Target, the signal recognition particle 19 kDa protein from Aeropyrum: MVFLREKEGPSGGSGRRIILWPAYFDSTLPRRLGRRVPRDMGVPSPKPEDVAEAARRAGFEAVVEESSYPRLWWRVRRRIVVLAPEDVSKTDIIKAVATELRKIAAARRKRS

Starting binder, an antibody Fv: VH: QVQLVQSGAEVKKPGASVKVSCRASGYNLYFLIIHWVRQAPGQGLEWMGWSKRYRSKTNYTQKFQGRVTLTTDTSINTAYMELSRLRPDDTAVYYCARLRYGVRGHYYLDPWGQGTLVTVSS VL: QSVLTQPPSASGSPGQSVTISCTGTSNDVGRLNYLSWYQHHPGKAPKLMIYEVSNRGSGVPDRFSGSKSGNTASLTVSGLQAEDEADYYCNSNPTATVSVFGGGTKLTVL

Here is the predicted structure of the unmutated complex.
């Protein structure tokens, strides 16, 4: 018997490649400036490294990637590349990452 | 650090069932694919099947159809393998492992649990 | 059914190099592009040594290397050390639906 596994990756490679921007999770931004979660599900000014770690804790592969726009110092110029199974929606990924990101942020406040 | 920690060794009689646990730390199991692999004494690694909590998907090799149940309890971040109607030749070390995705479309197993010895004897 | 064939044993003296093969059957086109190697000391968890044919796993010394030619993949252990004595398994996961282990190779350090 053959068990079924989900097909991954557009280049014959692994998983679906999903881009996340830190602004998606930024509780200081209005939705029109890129926020994609409710404010109470976000964190203030999240670091790209923390978003990547949140994605890893949610069970995905993730790396921080530098934008092709490095001279726009006031804009978010780094993004997170997430590899996820083809059957996991971007909306579900964003929700899962937001949950783990809030845990990371909460843990930092308790250590200080 | 991502770890998989399994339940302790079990001794069972033929005809009984065993339920091996595999608890993850450092990541949430909900979207993971957890594989189960066993090794009988003097034998190689034998793949049994996998489970995924998201969309409640499972699959097993034909050898284990009808005897194995793979489940996940996300409230305690634990995957389970239950094997019923045990026979002496089910004596083995049972491992759980996380399926990972490589950038070139490759799948591999990392990390592995430490193993759970199940002994089936009269 | 696809099978990955390994020699049952291999050996070498400390400091030498040993190569362990993993050969696919006629229907294994593409499987060897997805090959991993696992080290297994009895009583411990198997450890990922090589993934994607030639990439080393986390914390794996660079004396472990992997390669492929045709339908045969190879694990090479150079500078052989006593702790390298273990069972070694190749494994292929070419799709989400297929996982195949080789029969294993017992590596003895003389």

The site spans the target's helical Arg57, the Gly59–Glu61 loop, the Pro85–Val88 loop and a helix bearing Asp92 and Ala96. Binder residues carry H: (heavy chain) or L: (light chain), numbered sequentially along each chain; unprefixed residues are the target's. All structures and outcomes here are model predictions, untested by experiment. Each mutant is built from and compared with the reference, the best design so far.

Problem. In CDR-H1, H:Phe31 rests against Phe60, Val88 and Ala96; in CDR-H3, H:Tyr107 has no steady contact. Is H:Phe31Leu with H:Tyr107Thr harmful or helpful?

Solution. Harmful, the model predicts. The binder shifts, leucine misses Ala96, and threonine only grazes Gly13. Leucine may fill this hydrophobic patch less well than a ring.

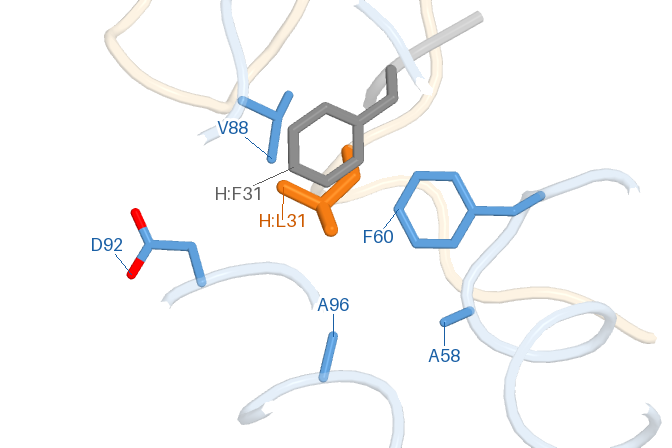
H:Phe31Leu near Phe60, Val88 and Ala96, with the old side chain gray, the new orange and the target blue. Only one of the repeated predictions is pictured each time, with dashes for its possible hydrogen bonds; the description keeps to bonds found in a majority of the models.

Problem. H:Tyr101 in CDR-H3 lies against Gly15, Glu61 and Pro85, while H:Tyr30, H:Leu99 and L:Ala96 lack steady contacts. True or false: H:Tyr30Leu, H:Leu99Ile, H:Tyr101Glu and L:Ala96Pro together weaken binding.

Solution. True, predicted binding weakens. Glutamate pairs with Lys7 and hydrogen-bonds to Ser14, while the other new residues stay unengaged. Tyrosine's lost packing may matter, but no substitution is isolated.

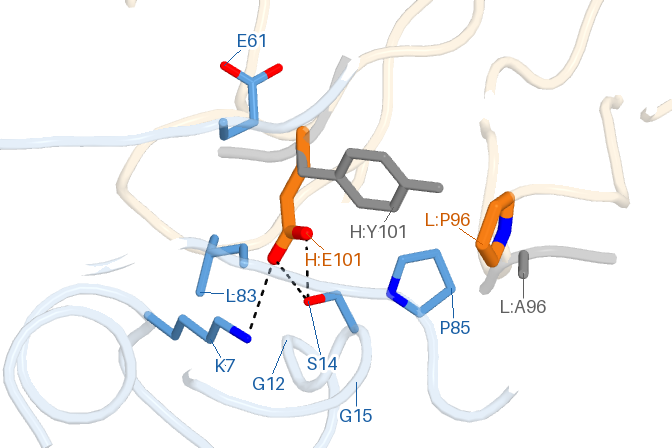
H:Tyr101Glu and L:Ala96Pro with Lys7, Ser14, Glu61 and Pro85.

Problem. H:Tyr27 in CDR-H1 leans on Arg57, L:Tyr34 brushes Gly12, and H:Leu99 and L:Ala96 are unengaged. In which direction do H:Tyr27Arg, H:Leu99Phe, L:Tyr34Leu and L:Ala96Val push binding?

Solution. Sharply downward, by prediction. In a shifted pose, H:Arg27 reaches Arg56, H:Phe99 meets Pro10, L:Val96 meets Gly12, and L:Leu34 has no partner. Placing a positive charge beside the target's arginines is one plausible cost.

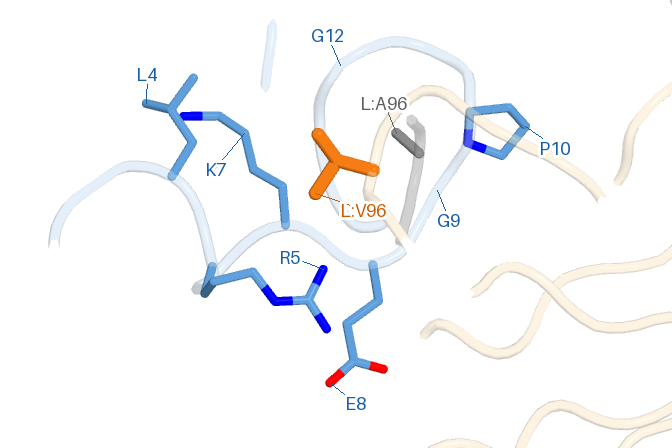
L:Ala96Val near Pro10 and Gly12, with the old binder laid onto the new pose.

Problem. H:Phe31 covers its hydrophobic patch, and H:Tyr54 in CDR-H2 packs against Asp87 and Val88, hydrogen-bonding to Asp92 and the Asp87 backbone. Is H:Phe31Lys with H:Tyr54Leu harmful or helpful?

Solution. Very harmful in the model, which cannot place this mutant reliably. No contacts can be read, though removing both rings around Val88 and adding charge there probably suits the patch poorly.

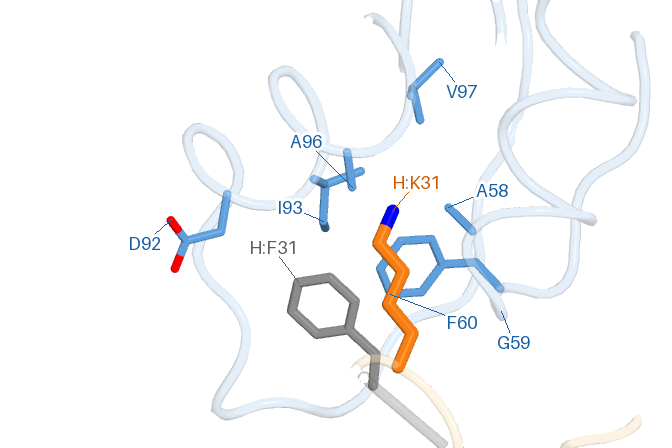
H:Phe31Lys near Phe60, Asp92 and Ala96, with the mutant laid onto the earlier pose.

Problem. In CDR-H2, H:Trp50 has no steady partner and H:Arg55 hydrogen-bonds to the Asp87 backbone. True or false: H:Trp50Phe with H:Arg55Lys weakens binding.

Solution. False; predicted binding barely moves, and the reference stays. Lysine keeps the hydrogen bond and phenylalanine remains unengaged, which likely explains the tolerance.

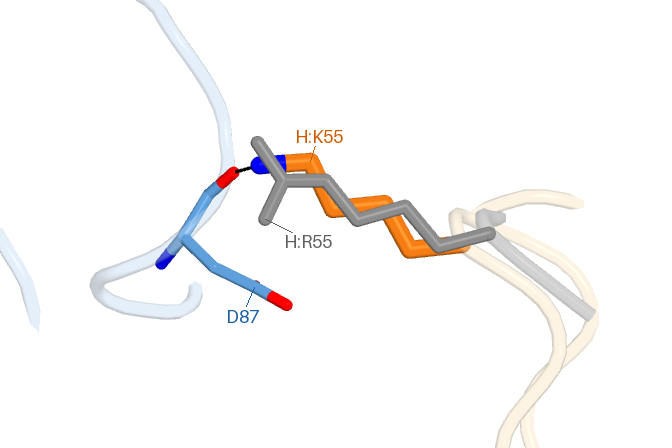
H:Arg55Lys beside Asp87.

Problem. H:Tyr27 lies on Arg57, and H:Arg55 bonds to the Asp87 backbone. In which direction do H:Tyr27Arg and H:Arg55Phe push binding?

Solution. Steeply downward in the prediction, with no trustworthy pose. Both mutants carrying H:Tyr27Arg fare badly, which suggests charge repulsion near Arg57 without proving it.

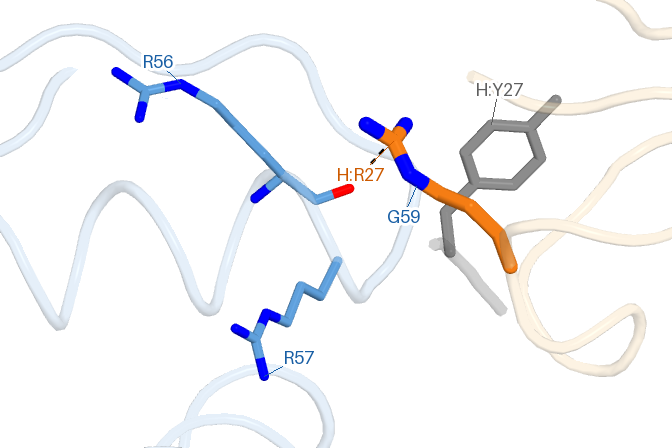
H:Tyr27Arg with Arg56, Arg57 and Gly59.

Problem. H:Leu32 packs against Gly59, whose backbone accepts a hydrogen bond from H:Arg98. L:Tyr34 brushes Gly12, and L:Ala96 is free. Are H:Leu32His, H:Arg98Met, L:Tyr34Thr and L:Ala96Asp together harmful or helpful?

Solution. Strongly harmful, as modelled. Histidine bonds to the Gly59 backbone, but methionine loses contact, threonine only skims Gly13, and aspartate lands near Asp87. Like-charge repulsion and the loss of arginine may outweigh a new H:Lys57–Asp87 salt bridge.

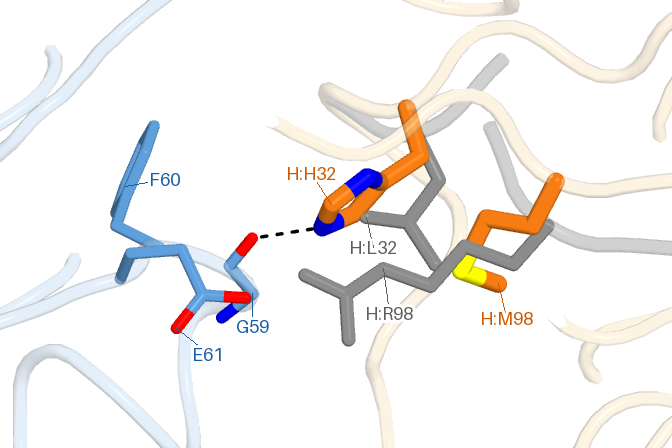
H:Leu32His and H:Arg98Met along Gly59, Phe60 and Glu61.

Problem. H:Tyr54 engages Asp87, Val88 and Asp92, while L:Thr97 has no steady contact. True or false: H:Tyr54Arg with L:Thr97Gln weakens binding.

Solution. True, and the predicted loss is large. Yet arginine forms salt bridges with both aspartates and still touches Val88; glutamine stays free. The contacts do not explain this, though a flat ring may matter more here than complementary charge.

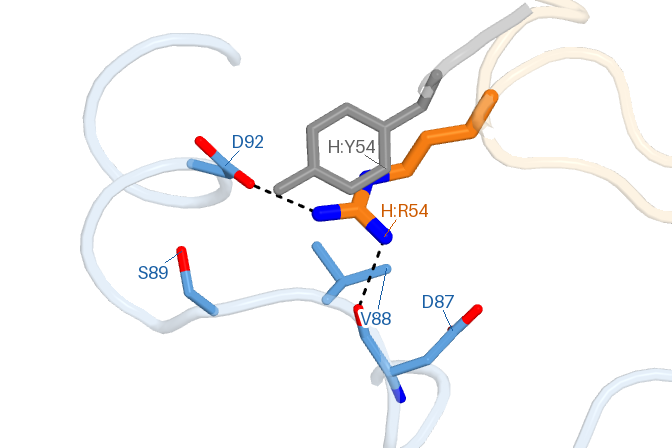
H:Tyr54Arg among Asp87, Val88 and Asp92.

Problem. H:Lys52 in CDR-H2 forms a salt bridge with Asp87, and L:Thr95 is unengaged. In which direction do H:Lys52Pro and L:Thr95Pro push binding?

Solution. Far downward, the model says. H:Pro52 loses the bridge, L:Pro95 merely grazes Ser14, and H:Tyr54 stops packing against Asp87 and Val88. H:Arg53 takes up Asp87, but proline's rigid backbone may distort the loop.

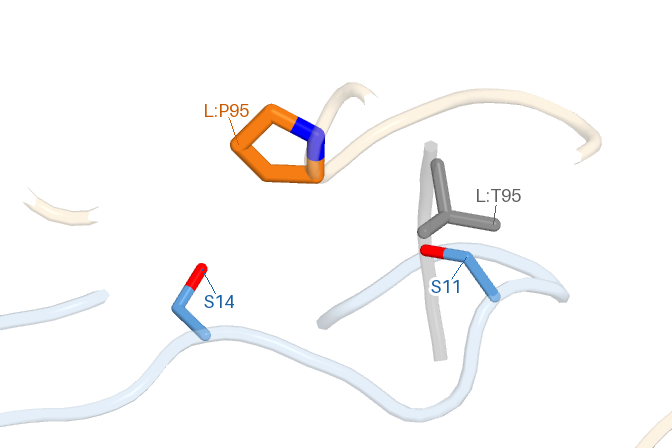
L:Thr95Pro near Ser11 and Ser14.

Problem. H:Lys52 pairs with Asp87, and H:Tyr54 both packs and hydrogen-bonds nearby. Is H:Lys52Arg with H:Tyr54Phe harmful or helpful?

Solution. Helpful, by prediction, so this mutant becomes the reference. Arginine keeps the Asp87 bridge, and H:Lys57 joins it as the pose shifts. Phenylalanine gives up the hydrogen bonds but lies against Asp87, Val88 and Asp92. The hydroxyl thus seems dispensable, although the credit cannot be divided.

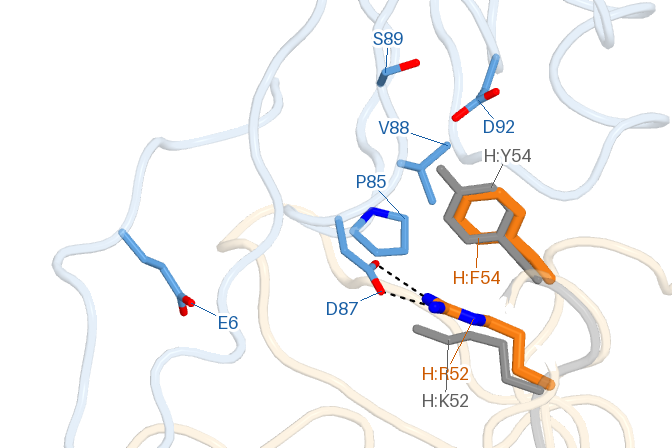
H:Tyr54Phe and H:Lys52Arg around Asp87, Val88 and Asp92.

Problem. H:Phe31 now touches Phe60, Val88 and Asp92, H:Arg55 grazes Asp87, H:Tyr101 contacts Glu61 and Leu83, and L:Tyr34 is free. True or false: H:Phe31Leu, H:Arg55Lys, H:Tyr101Phe and L:Tyr34Arg together weaken binding.

Solution. True, predicted binding falls greatly. H:Leu31 loses Asp92 and H:Phe101 loses Glu61, while H:Lys55 bonds to the Asp87 backbone and L:Arg34 brushes Pro10. Leucine at heavy position 31 is again a suspect, among several.

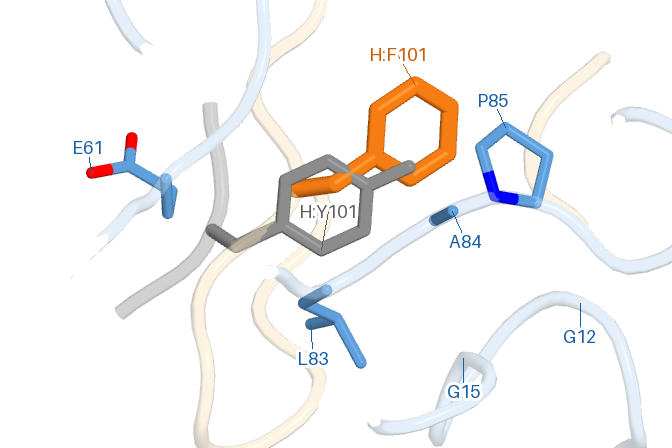
H:Tyr101Phe near Glu61, Leu83 and Pro85.

Problem. In CDR-H3, H:Arg98 bonds to the Gly59 backbone and H:Arg104 rests on Leu4. In which direction do H:Arg98Phe and H:Arg104Met push binding?

Solution. Downward, in the model. Phenylalanine only skims Gly59, methionine finds no partner, and H:Tyr27 slips off Arg57. Like methionine earlier, phenylalanine at heavy position 98 has no side-chain hydrogen-bond donor, a likely cost.

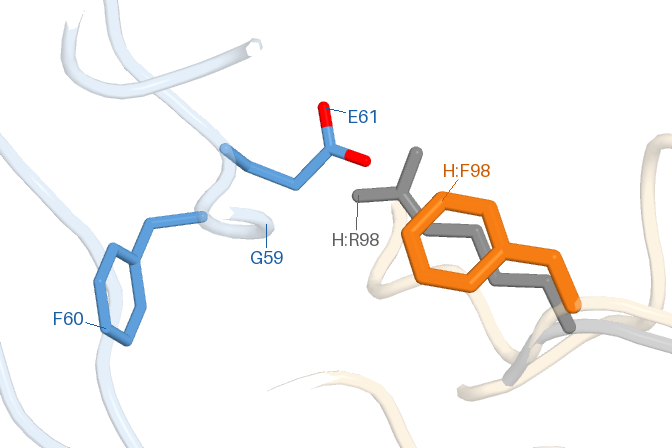
H:Arg98Phe beside Gly59, Phe60 and Glu61.

Problem. H:Ile33 is unengaged, H:Tyr101 contacts Glu61 and Leu83, H:Gly102 brushes Phe3, and H:Val103 touches Met1 and pairs backbones with Leu4. Are H:Ile33Tyr, H:Tyr101Glu, H:Gly102Thr and H:Val103Phe together harmful or helpful?

Solution. Helpful, the model predicts, and this becomes the reference. H:Phe103 settles against Glu61, Ala62, Val63, Val81 and Leu83, its backbone bonding to Arg17. H:Tyr33 covers Pro85, H:Glu101 bonds to the Gly15 backbone, and H:Thr102 grazes Leu83. Covering the largely hydrophobic strand surface plausibly helps. H:Tyr101Glu also appeared in a poorer mutant, so its value may depend on its neighbors.

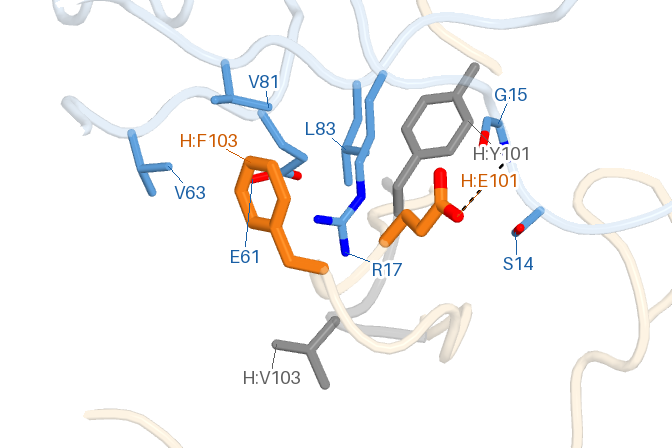
H:Val103Phe and H:Tyr101Glu with Gly15, Arg17, Val63, Val81 and Leu83.

Problem. H:Arg55 grazes Asp87, and H:Phe103 lies on the strands. True or false: H:Arg55Phe with H:Phe103Trp weakens binding.

Solution. False; predicted binding hardly changes, and the reference stands. H:Phe55 remains marginal. Tryptophan additionally reaches Pro10 and Val82, but the H:Lys57–Asp87 and H:Glu101–Gly15 links disappear, so gains and losses may cancel.

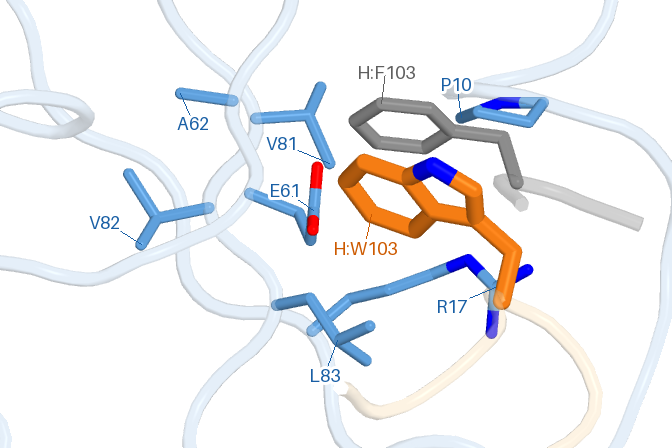
H:Phe103Trp among Pro10, Arg17, Val81 and Leu83.

Problem. H:Phe31 touches Phe60, Val88 and Asp92, while L:Ala96 is free. In which direction do H:Phe31Tyr and L:Ala96Val push binding?

Solution. Nowhere much, by prediction, so neither substitution is kept. Tyrosine holds Phe60 and Val88, and valine brushes Ser14. Packing against Asp92 is lost, but retaining the ring apparently suffices.

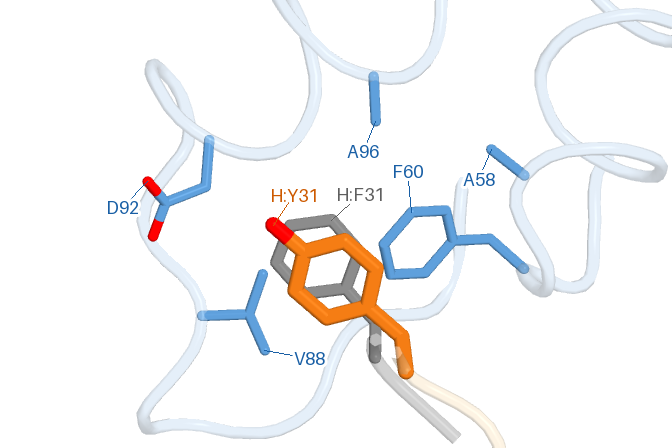
H:Phe31Tyr with Phe60, Val88 and Asp92.

Problem. H:Phe31 occupies the same patch, and H:Thr102 skims Leu83. Is H:Phe31Ile with H:Thr102Gln harmful or helpful?

Solution. Very harmful, as modelled. Isoleucine keeps Phe60 and Val88, and glutamine only grazes Glu61 and Leu83. Tyrosine had the same partners, so the contacts alone give no explanation; the missing ring may be the difference.

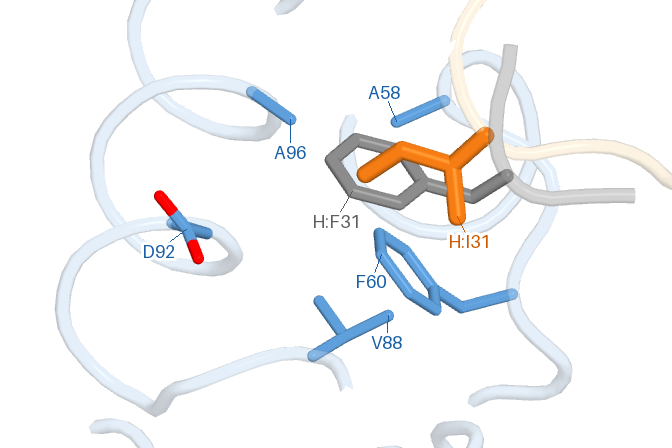
H:Phe31Ile near Phe60, Val88 and Ala96.

The best design overall carries H:Ile33Tyr, H:Lys52Arg, H:Tyr54Phe, H:Tyr101Glu, H:Gly102Thr and H:Val103Phe. It is predicted to improve on the start, with a confidently modelled interface.

Final design: VH: QVQLVQSGAEVKKPGASVKVSCRASGYNLYFLYIHWVRQAPGQGLEWMGWSRRFRSKTNYTQKFQGRVTLTTDTSINTAYMELSRLRPDDTAVYYCARLRETFRGHYYLDPWGQGTLVTVSS VL: QSVLTQPPSASGSPGQSVTISCTGTSNDVGRLNYLSWYQHHPGKAPKLMIYEVSNRGSGVPDRFSGSKSGNTASLTVSGLQAEDEADYYCNSNPTATVSVFGGGTKLTVL

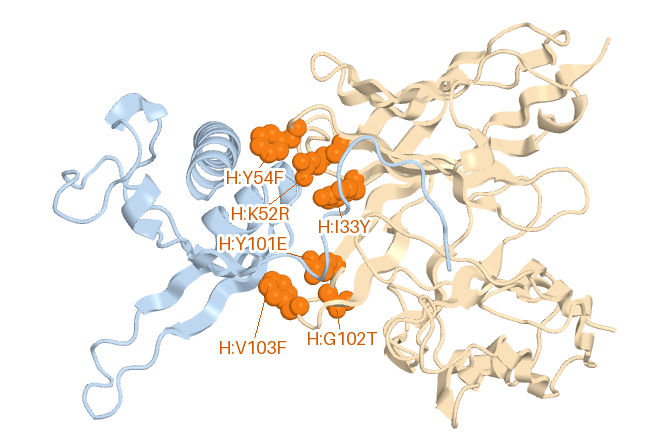
The whole final complex, with the target pale blue, the binder pale orange and side chains that differ from the start as orange spheres.

For this target, the predictions favor heavy-chain aromatic rings: phenylalanine or tyrosine at position 31 against Phe60 and Val88, phenylalanine at 54 beside Val88, and phenylalanine or tryptophan at 103 over Val63, Val81 and Leu83. H:Tyr27 on Arg57 and H:Tyr33 on Pro85 extend this packing. Around the rings, they favor positive side chains, with H:Arg52 and H:Lys57 at Asp87, H:Arg100 at Glu61, and H:Arg98 donating a hydrogen bond to the Gly59 backbone. Heavy position 55 appears tolerant.

They disfavor non-aromatic residues at heavy positions 31 and 54, arginine at 27, proline at 52, nonpolar replacements at 98, and an acidic side chain near Asp87. Because every mutant combines substitutions, these preferences remain inferences.